Student: The target is plasmid maintenance system killer protein: MIASFGDKATRDVFDGTDSKEARSIPKELWRVAHRKLDMLDAARDLMDLRAPPSNHLEKLKGDSAGFWSIRVNEQYRVIFRFANGNADEVRIVDYH

The starting antibody Fv, numbered sequentially along each chain, is: VH: QVQLQESGPGLVKPSQTLSLTCSFSGFSIDDEYYMSGWIRQPSGKGLEWLAYIGSDDEKFYNPSLKSRLTISKDTSKNQVSLKITSVTAADTAVYFCAREDPTGIAYWGQGTLVTVSS VL: DIQMTQSTSSLSASVGDRVTITCRASQRVGFFLAWYQQKPGKAVKLLIYYASNLQSGVPSRFSGSGSGTDYTLTISSLQQEDFATYFCQQEFTDPYTFGQGTKLEIK

Predicted starting complex, target first:
Amino acid sequence: MIASFGDKATRDVFDGTDSKEARSIPKELWRVAHRKLDMLDAARDLMDLRAPPSNHLEKLKGDSAGFWSIRVNEQYRVIFRFANGNADEVRIVDYH
Amino acid sequence: QVQLQESGPGLVKPSQTLSLTCSFSGFSIDDEYYMSGWIRQPSGKGLEWLAYIGSDDEKFYNPSLKSRLTISKDTSKNQVSLKITSVTAADTAVYFCAREDPTGIAYWGQGTLVTVSS
Amino acid sequence: DIQMTQSTSSLSASVGDRVTITCRASQRVGFFLAWYQQKPGKAVKLLIYYASNLQSGVPSRFSGSGSGTDYTLTISSLQQEDFATYFCQQEFTDPYTFGQGTKLEIK
Repeated sequence: MIASFGDKATRDVFDGTDSKEARSIPKELWRVAHRKLDMLDAARDLMDLRAPPSNHLEKLKGDSAGFWSIRVNEQYRVIFRFANGNADEVRIVDYH
Repeated sequence: QVQLQESGPGLVKPSQTLSLTCSFSGFSIDDEYYMSGWIRQPSGKGLEWLAYIGSDDEKFYNPSLKSRLTISKDTSKNQVSLKITSVTAADTAVYFCAREDPTGIAYWGQGTLVTVSS
Repeated sequence: DIQMTQSTSSLSASVGDRVTITCRASQRVGFFLAWYQQKPGKAVKLLIYYASNLQSGVPSRFSGSGSGTDYTLTISSLQQEDFATYFCQQEFTDPYTFGQGTKLEIK
């Protein structure tokens, strides 16, 4: 379950709120990103996110240590912390 | 130009398996931006979303029908197929194939009528 | 499942009229709301996505509004080609459900 968001843009895409923050994320990605966030909210165990394989579940390193990511498309990902069935600091990021 | 064409049996007997095929042209069913799938409209009723399939075989099913549905694709033929097992009269409908674009269902086929009758 | 309700199943109007079709969701769907046009013998056509955004190639007389549970499709000046059945659809939560449709007929 998502317990917290790392920014307003991600929360607004999740909630379906059309805000200037949500528009910082390309509109063509809103539905796909929302679907990925729904998967994250429904996940009870981190390994649930390995399906579908297109998620490309990955543990991040360096400055993002302690975070995991799942893919939205070739450029964007959802990053989050995950513990005890909860996702925290959930953020949609541009990930070149 | 994107074109979608349904192919189906017309008539199916109760308890049998309904098989549908959609042929796509003008885009690849493996394009990662798009999903391909099926919607139906029972006679005198509204539209019901059934299933869609993505470029890496990611599949989504209507939960109320999931146990009877199988969606699949044949990339070499650029085709998407749906099977519905154990059909009843309630499965009589016009079946549409569709391309789901990032913002909505932008392309629909003309539909094919399937009647479930003894 | 989220139930989408179009309270009016049939609506009569004349060319040139301003027409409003309504759709209500059983729970909040935000901007994840689309409108479709269905004519006999024609492919279904996407009109409005994300509640208020006009699909490419759709005439500007069509507009959508709403943000919580209550949504409207408006045709500002009805044309002969606009007589059709109109459906709303939510894309907030699977399964993506449709309203039962509103048939717009010649008065």

Tutor: Every structure here, and every gain, loss or tie in binding, is computed rather than measured.

Student: What happens to binding if we go with VH Thr103Glu + VL Phe92His?

Tutor: Predicted binding gets weaker, so the starting design remains our template. VL Phe92 rests against target Asp15 and His34; histidine keeps the backbone hydrogen bond to His34 but loses that packing. VH 103 only grazes the target either way, so I suspect the lost packing matters more.

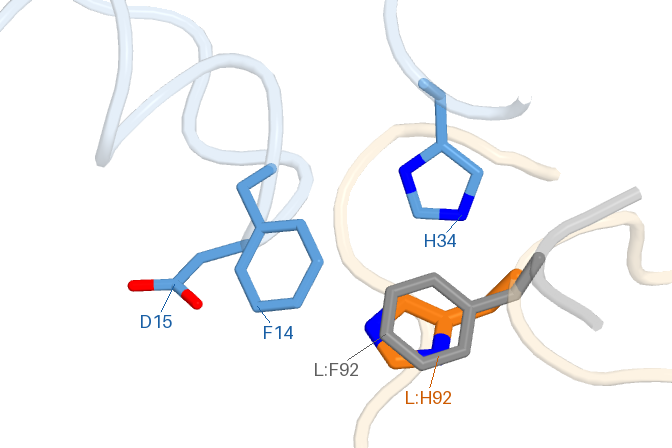
VL Phe92His beside target Phe14, Asp15 and His34, with the old side chain gray, the new one orange and the target's residues blue. Only one of the repeated predictions is pictured each time, with dashes for its possible hydrogen bonds; some don't hold up in repeat predictions, and the text doesn't count them.

Student: Suppose someone swaps in VH Asp101Ala + VL Phe32Val + VL Phe92Arg. Is that an upgrade?

Tutor: No, a large predicted downgrade. In the template, the VH Asp101 backbone bonds to target Arg31, and both phenylalanines lie against target His34. Removing both rings may undermine that patch, but the mutant cannot be placed reliably, so its contacts are unknown.

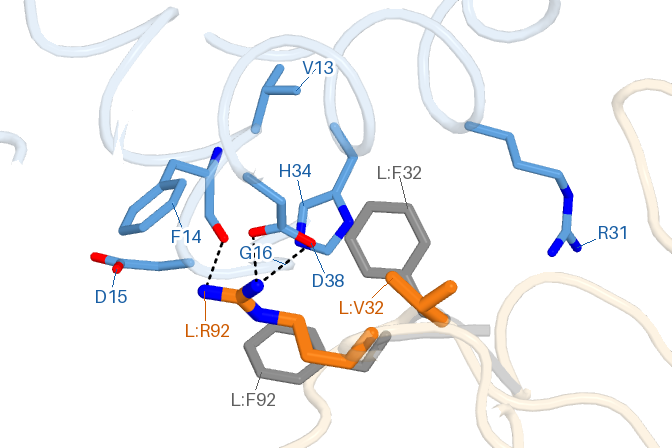
VL Phe92Arg + VL Phe32Val near target Asp15, Gly16 and His34.

Student: Is the VL Phe92Asn version a better binder than the template?

Tutor: No, it's predicted to be poorer. The backbone bond to target His34 survives, but packing against target Asp15 and His34 goes, as does VH Asp56's against target Ser54. This lone mutation suggests that the backbone bond needs side-chain contact to support it.

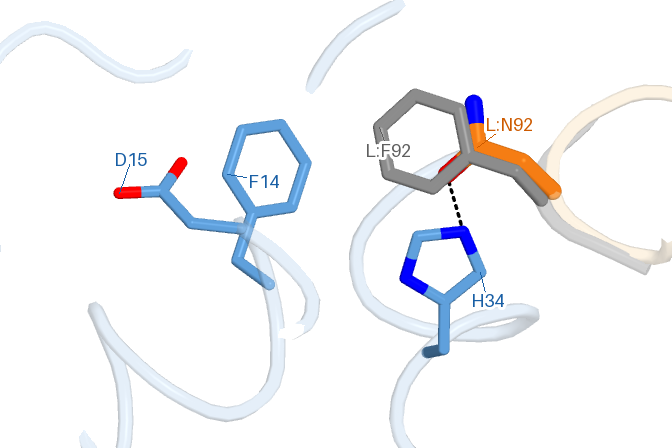
VL Phe92Asn with target Phe14, Asp15 and His34.

Student: Does VH Tyr33Leu improve complementarity with the target?

Tutor: No, modelled binding is about the same, and the template stays. The tyrosine only brushes target Asn73 and leucine makes no lasting contact, so there seems little to lose.

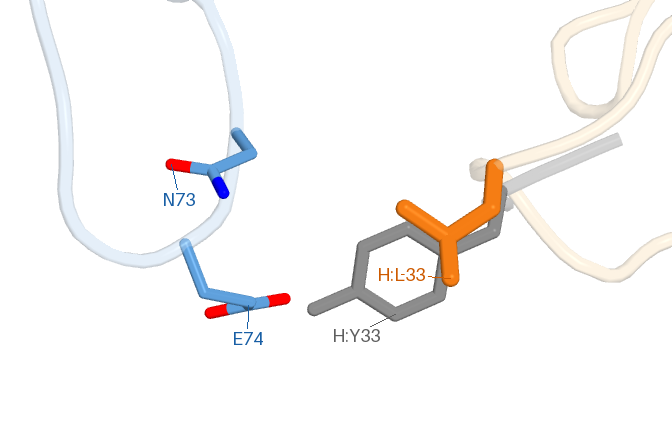
VH Tyr33Leu near target Asn73 and Glu74.

Student: What happens to binding with VH Asp56Thr?

Tutor: Nothing really; the prediction is roughly unchanged, so we keep aspartate. It hydrogen-bonds to the side chain and backbone of target Ser54, which threonine hardly reaches. The salt bridge from VH Glu32 to target Arg71 also goes. The contacts don't explain why these losses cost so little.

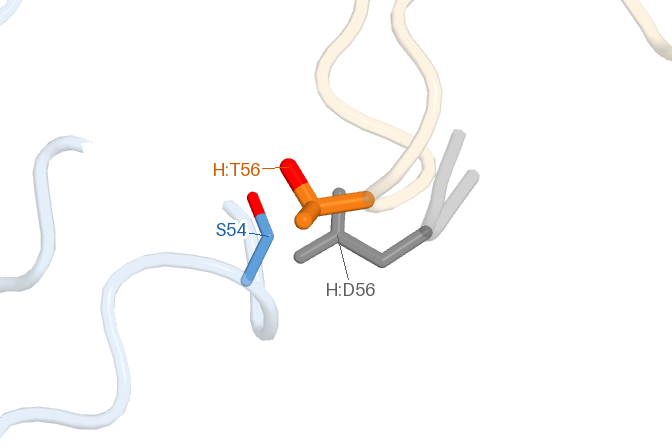
VH Asp56Thr beside target Ser54, with the old binder laid onto the new pose.

Student: Would VL Phe31Trp + VL Phe32Met + VL Phe92Met be an upgrade?

Tutor: No, a steep computed downgrade, with no trustworthy pose to inspect. The template's VL Phe31 covers target Gly16, Thr17, Asp18 and Trp30, while the other two rings meet target His34. A bulkier ring and two flexible chains may fit this surface badly, though no single mutation can be blamed.

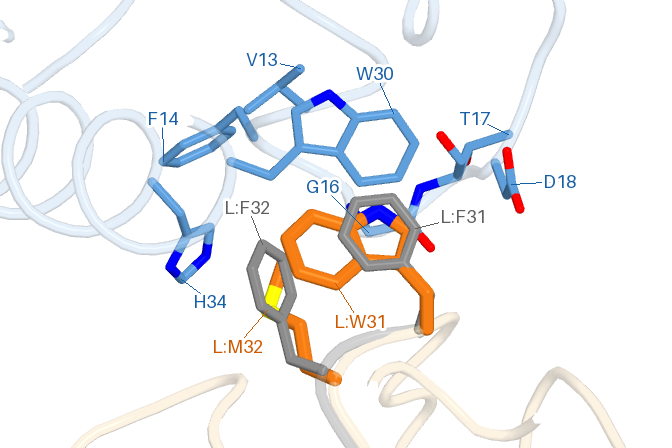
VL Phe31Trp + VL Phe32Met among target Gly16, Thr17, Asp18, Trp30 and His34.

Student: Is the VL Phe32Trp mutant a better binder than the template?

Tutor: Yes, it's predicted to be better, and it becomes the template. Phenylalanine touches target Gly16 and His34. Tryptophan also reaches target Val13, Trp30 and Arg31, and hydrogen-bonds to His34 and the backbones of Val13 and Phe14. Its larger ring, with an NH donor, probably fills this site more fully. Elsewhere, VH Tyr33 gains contact with target Leu29 and Asn73, while VL loses some with target Lys27.

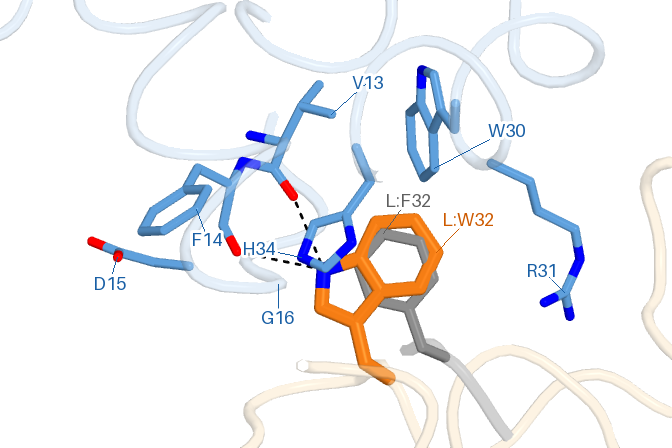
VL Phe32Trp among target Val13, Phe14, Trp30, Arg31 and His34.

Student: Does VH Met35Leu + VL Thr93Lys improve complementarity?

Tutor: Yes, predicted binding improves, and both join the template. Leucine settles against target Arg35, which methionine only skims. At VL 93, a hydrogen bond to target Asp38 gives way to salt bridges with target Asp38 and Asp41, as suits a long, positive side chain. Either mutation could drive the gain, which comes despite VH Pro102 and Thr103 losing backbone bonds to target Arg31.

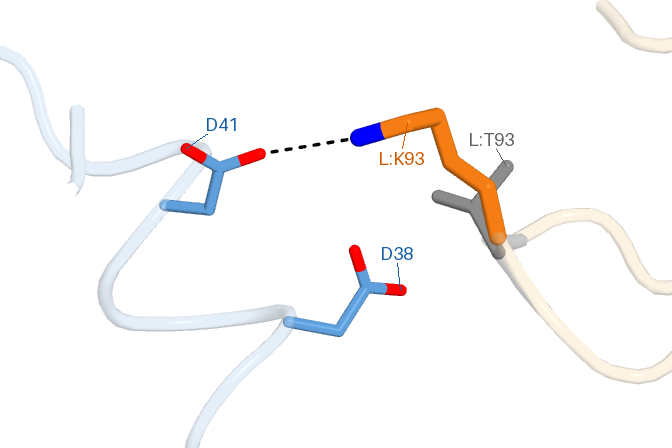
VL Thr93Lys beside target Asp38 and Asp41.

Student: What happens if we go with VL Glu91Ser + VL Phe92Lys?

Tutor: Binding is expected to weaken, so the template holds. Serine replaces a salt bridge to target Arg31 with hydrogen bonds. Lysine gives up packing against target Phe14 and His34 but bonds to the Phe14 backbone. Losing the charge pair is a plausible cause, though this mutant alone cannot separate the two effects.

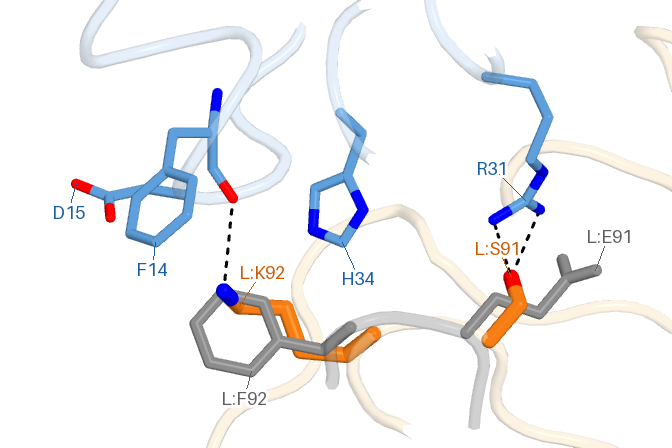
VL Glu91Ser + VL Phe92Lys with target Phe14, Asp15, Arg31 and His34.

Student: Suppose we swap in VH Tyr34Asp + VH Glu58Arg + VL Val29Trp. An upgrade?

Tutor: No, a predicted downgrade. VH 34 loses its hydrogen bond to the backbone of target Glu28. VH 58 still meets target Pro52, but reversing its charge breaks a salt bridge with target Lys36. The new tryptophan scarcely contacts the target, so it probably offers little in return.

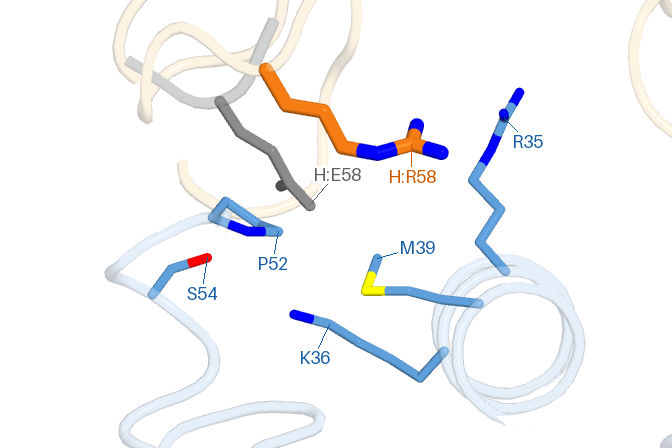
VH Glu58Arg near target Lys36, Pro52 and Ser54.

Student: Is the VH Tyr33His + VL Asn53Ser + VL Phe92Lys version a better binder?

Tutor: Yes, it's the better binder as modelled, and our new template. Histidine keeps only the packing against target Asn73, and VL 53 still just grazes target Lys27. Lysine trades some ring packing for a bond to the backbone of target Phe14, while retaining the backbone bond to target His34. Unlike histidine or asparagine at VL 92, it also stays against target Asp15, where its length and positive charge may suit. Still, no mutation is isolated, and other contacts disappear, including VL Lys93's bridge to target Asp41.

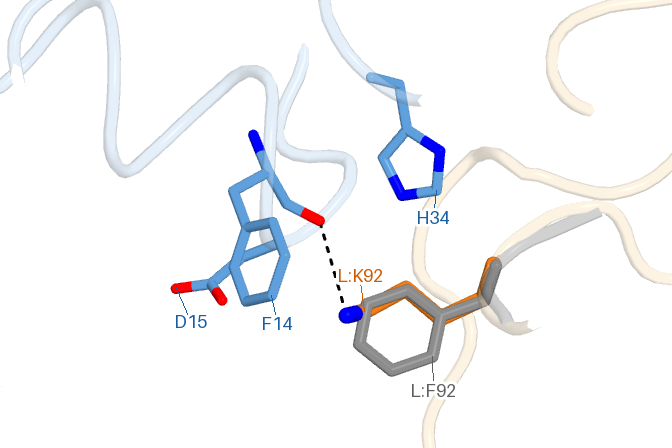
VL Phe92Lys beside target Phe14, Asp15 and His34.

Student: Does VL Glu91Ser alone improve the fit?

Tutor: No, computed binding worsens. The salt bridge to target Arg31 becomes a hydrogen bond, and VH Asp101 and VL Tyr50 lose contacts with that arginine too. A neutral partner seems a poor substitute for a negative charge here.

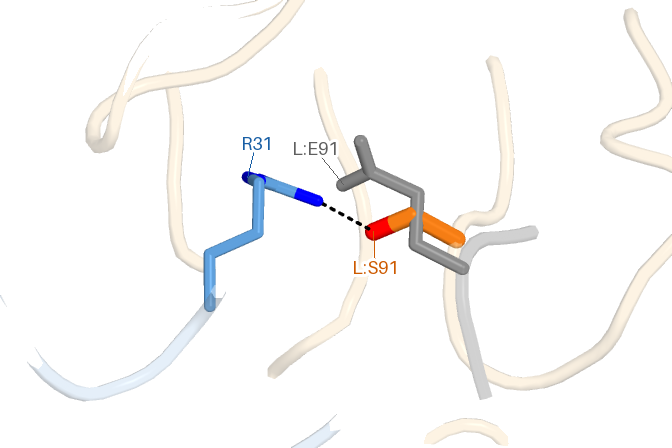
VL Glu91Ser beside target Arg31.

Student: What does VL Phe31Tyr do to binding?

Tutor: It gets weaker in the prediction. Both rings cover target Gly16, Thr17, Asp18 and Trp30, with the same backbone bond to Gly16, so the local contacts don't explain it. Farther away, VH Pro102 loses its packing against target Glu28, and VL Tyr50 against target Arg31, which might contribute.

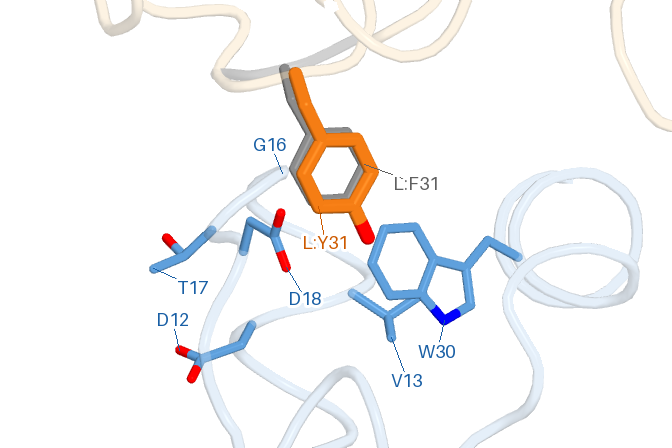
VL Phe31Tyr with target Gly16, Thr17, Asp18 and Trp30.

Student: Would swapping in VH Glu58Gln + VL Glu91Ser be an upgrade?

Tutor: No, a large modelled downgrade. Glutamine stays against target Pro52 but drops the hydrogen bond to target Ser54, and serine again forfeits the salt bridge to target Arg31. The fall exceeds that of VL Glu91Ser alone, suggesting that VH Glu58 matters too, at least in this combination.

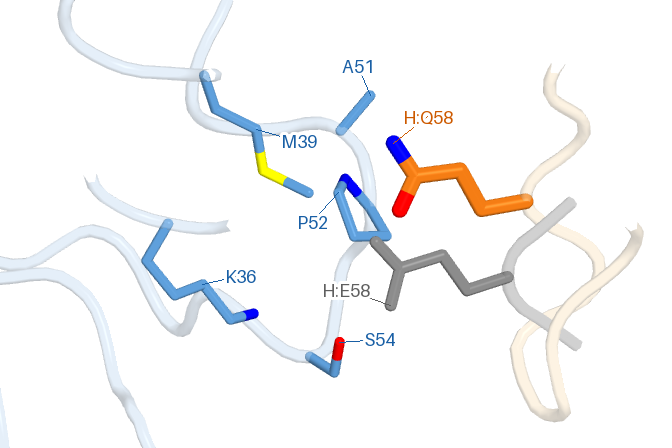
VH Glu58Gln near target Lys36, Pro52 and Ser54.

Student: Is VL Glu91Pro + VL Tyr96Pro a better binder than the template?

Tutor: No, it's predicted to be far poorer. VL 91 has only a backbone bond to target Arg31 in place of its salt bridge, and VL 96 no longer leans on target Arg35. Both arginines lose partners, and two prolines may also distort the loop.

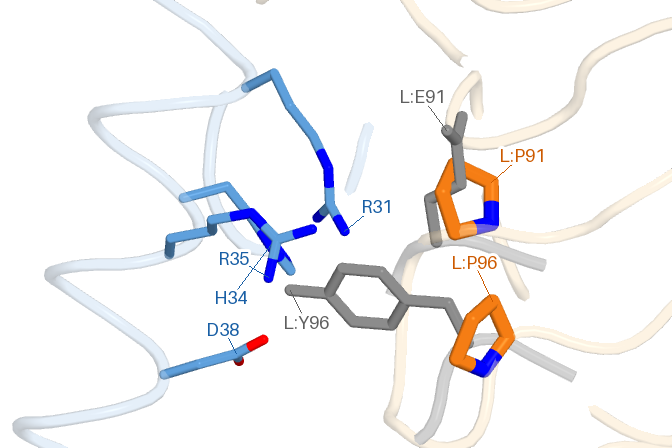
VL Glu91Pro + VL Tyr96Pro with target Arg31, His34, Arg35 and Asp38.

Student: Does VL Trp32Phe + VL Lys92Phe improve complementarity?

Tutor: No, predicted binding is essentially unchanged, so the template stands. VL 32 retreats to target Gly16 and His34, while VL 92 exchanges its bond to target Phe14 for packing against His34. VL Arg28 gains hydrogen bonds to target Asp15 and Thr17, which may compensate. Tryptophan's earlier advantage therefore seems to depend on its surroundings.

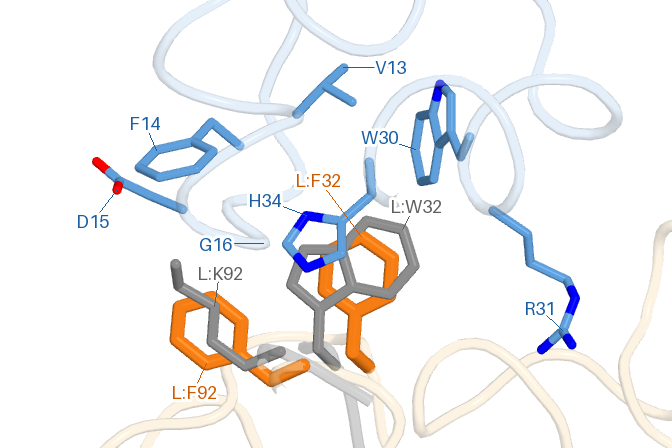
VL Trp32Phe + VL Lys92Phe among target Val13, Phe14, Asp15, Gly16 and His34.

Student: What happens to binding with VH Glu58Leu + VL Phe31Leu?

Tutor: It's expected to weaken. VH Leu58 keeps target Pro52 and adds target Met39, but its side chain cannot hydrogen-bond to target Ser54. VL Leu31 retains the phenylalanine's partners, though perhaps less snugly. VL Tyr50 and Tyr96 also lose packing against target Arg31 and Arg35, respectively. Either mutation could be responsible.

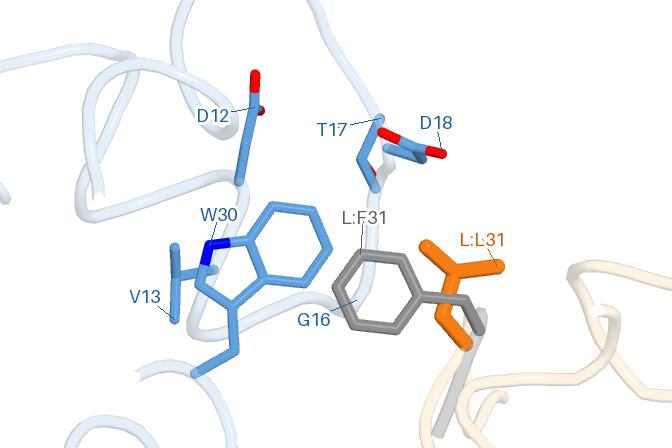
VL Phe31Leu with target Gly16, Thr17, Asp18 and Trp30.

Student: Which design comes out best overall?

Tutor: The template carrying VH Tyr33His + VH Met35Leu + VL Phe32Trp + VL Asn53Ser + VL Phe92Lys + VL Thr93Lys. It is predicted to bind far better than the start, with a confidently modelled interface. Its sequence is: VH: QVQLQESGPGLVKPSQTLSLTCSFSGFSIDDEHYLSGWIRQPSGKGLEWLAYIGSDDEKFYNPSLKSRLTISKDTSKNQVSLKITSVTAADTAVYFCAREDPTGIAYWGQGTLVTVSS VL: DIQMTQSTSSLSASVGDRVTITCRASQRVGFWLAWYQQKPGKAVKLLIYYASSLQSGVPSRFSGSGSGTDYTLTISSLQQEDFATYFCQQEKKDPYTFGQGTKLEIK

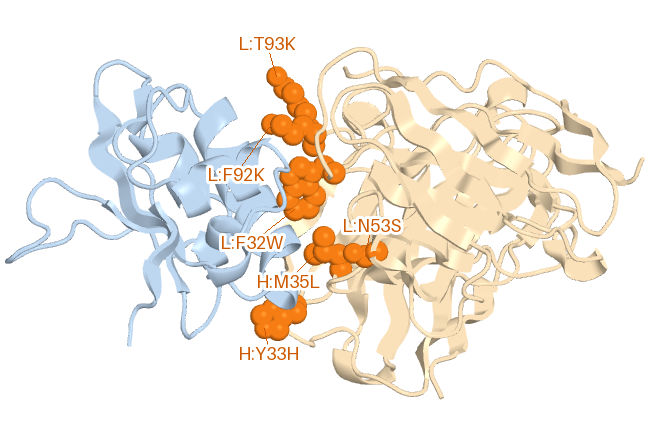
The whole final complex, with the target pale blue, the binder pale orange and the side chains that differ from the start as orange spheres.

Student: So what does this target want from a binder?

Tutor: The predictions favor acidic partners for its helical arginines: VL Glu91 for target Arg31, and VH Glu100 for both Arg31 and Arg35. Packing surrounds those charges, with VL Tyr50 against Arg31, and VH Leu35 and VL Tyr96 against Arg35.

They also favor aromatic rings across target Val13 to Asp18, Trp30 and His34: phenylalanine at VL 31 and tryptophan at VL 32. VL 92 does best with a side chain that lies against target Asp15, such as lysine, although phenylalanines at both VL 32 and 92 do about as well. Glutamate is preferred at VH 58, beside target Pro52 and Ser54, while VH 33 and 56 look more tolerant.

The predictions argue against removing the charge at VL 91, putting histidine or asparagine at VL 92, adding a hydroxyl to VL Phe31, placing prolines at VL 91 and 96 together, or replacing several of VL's contacting rings with nonaromatic side chains at once.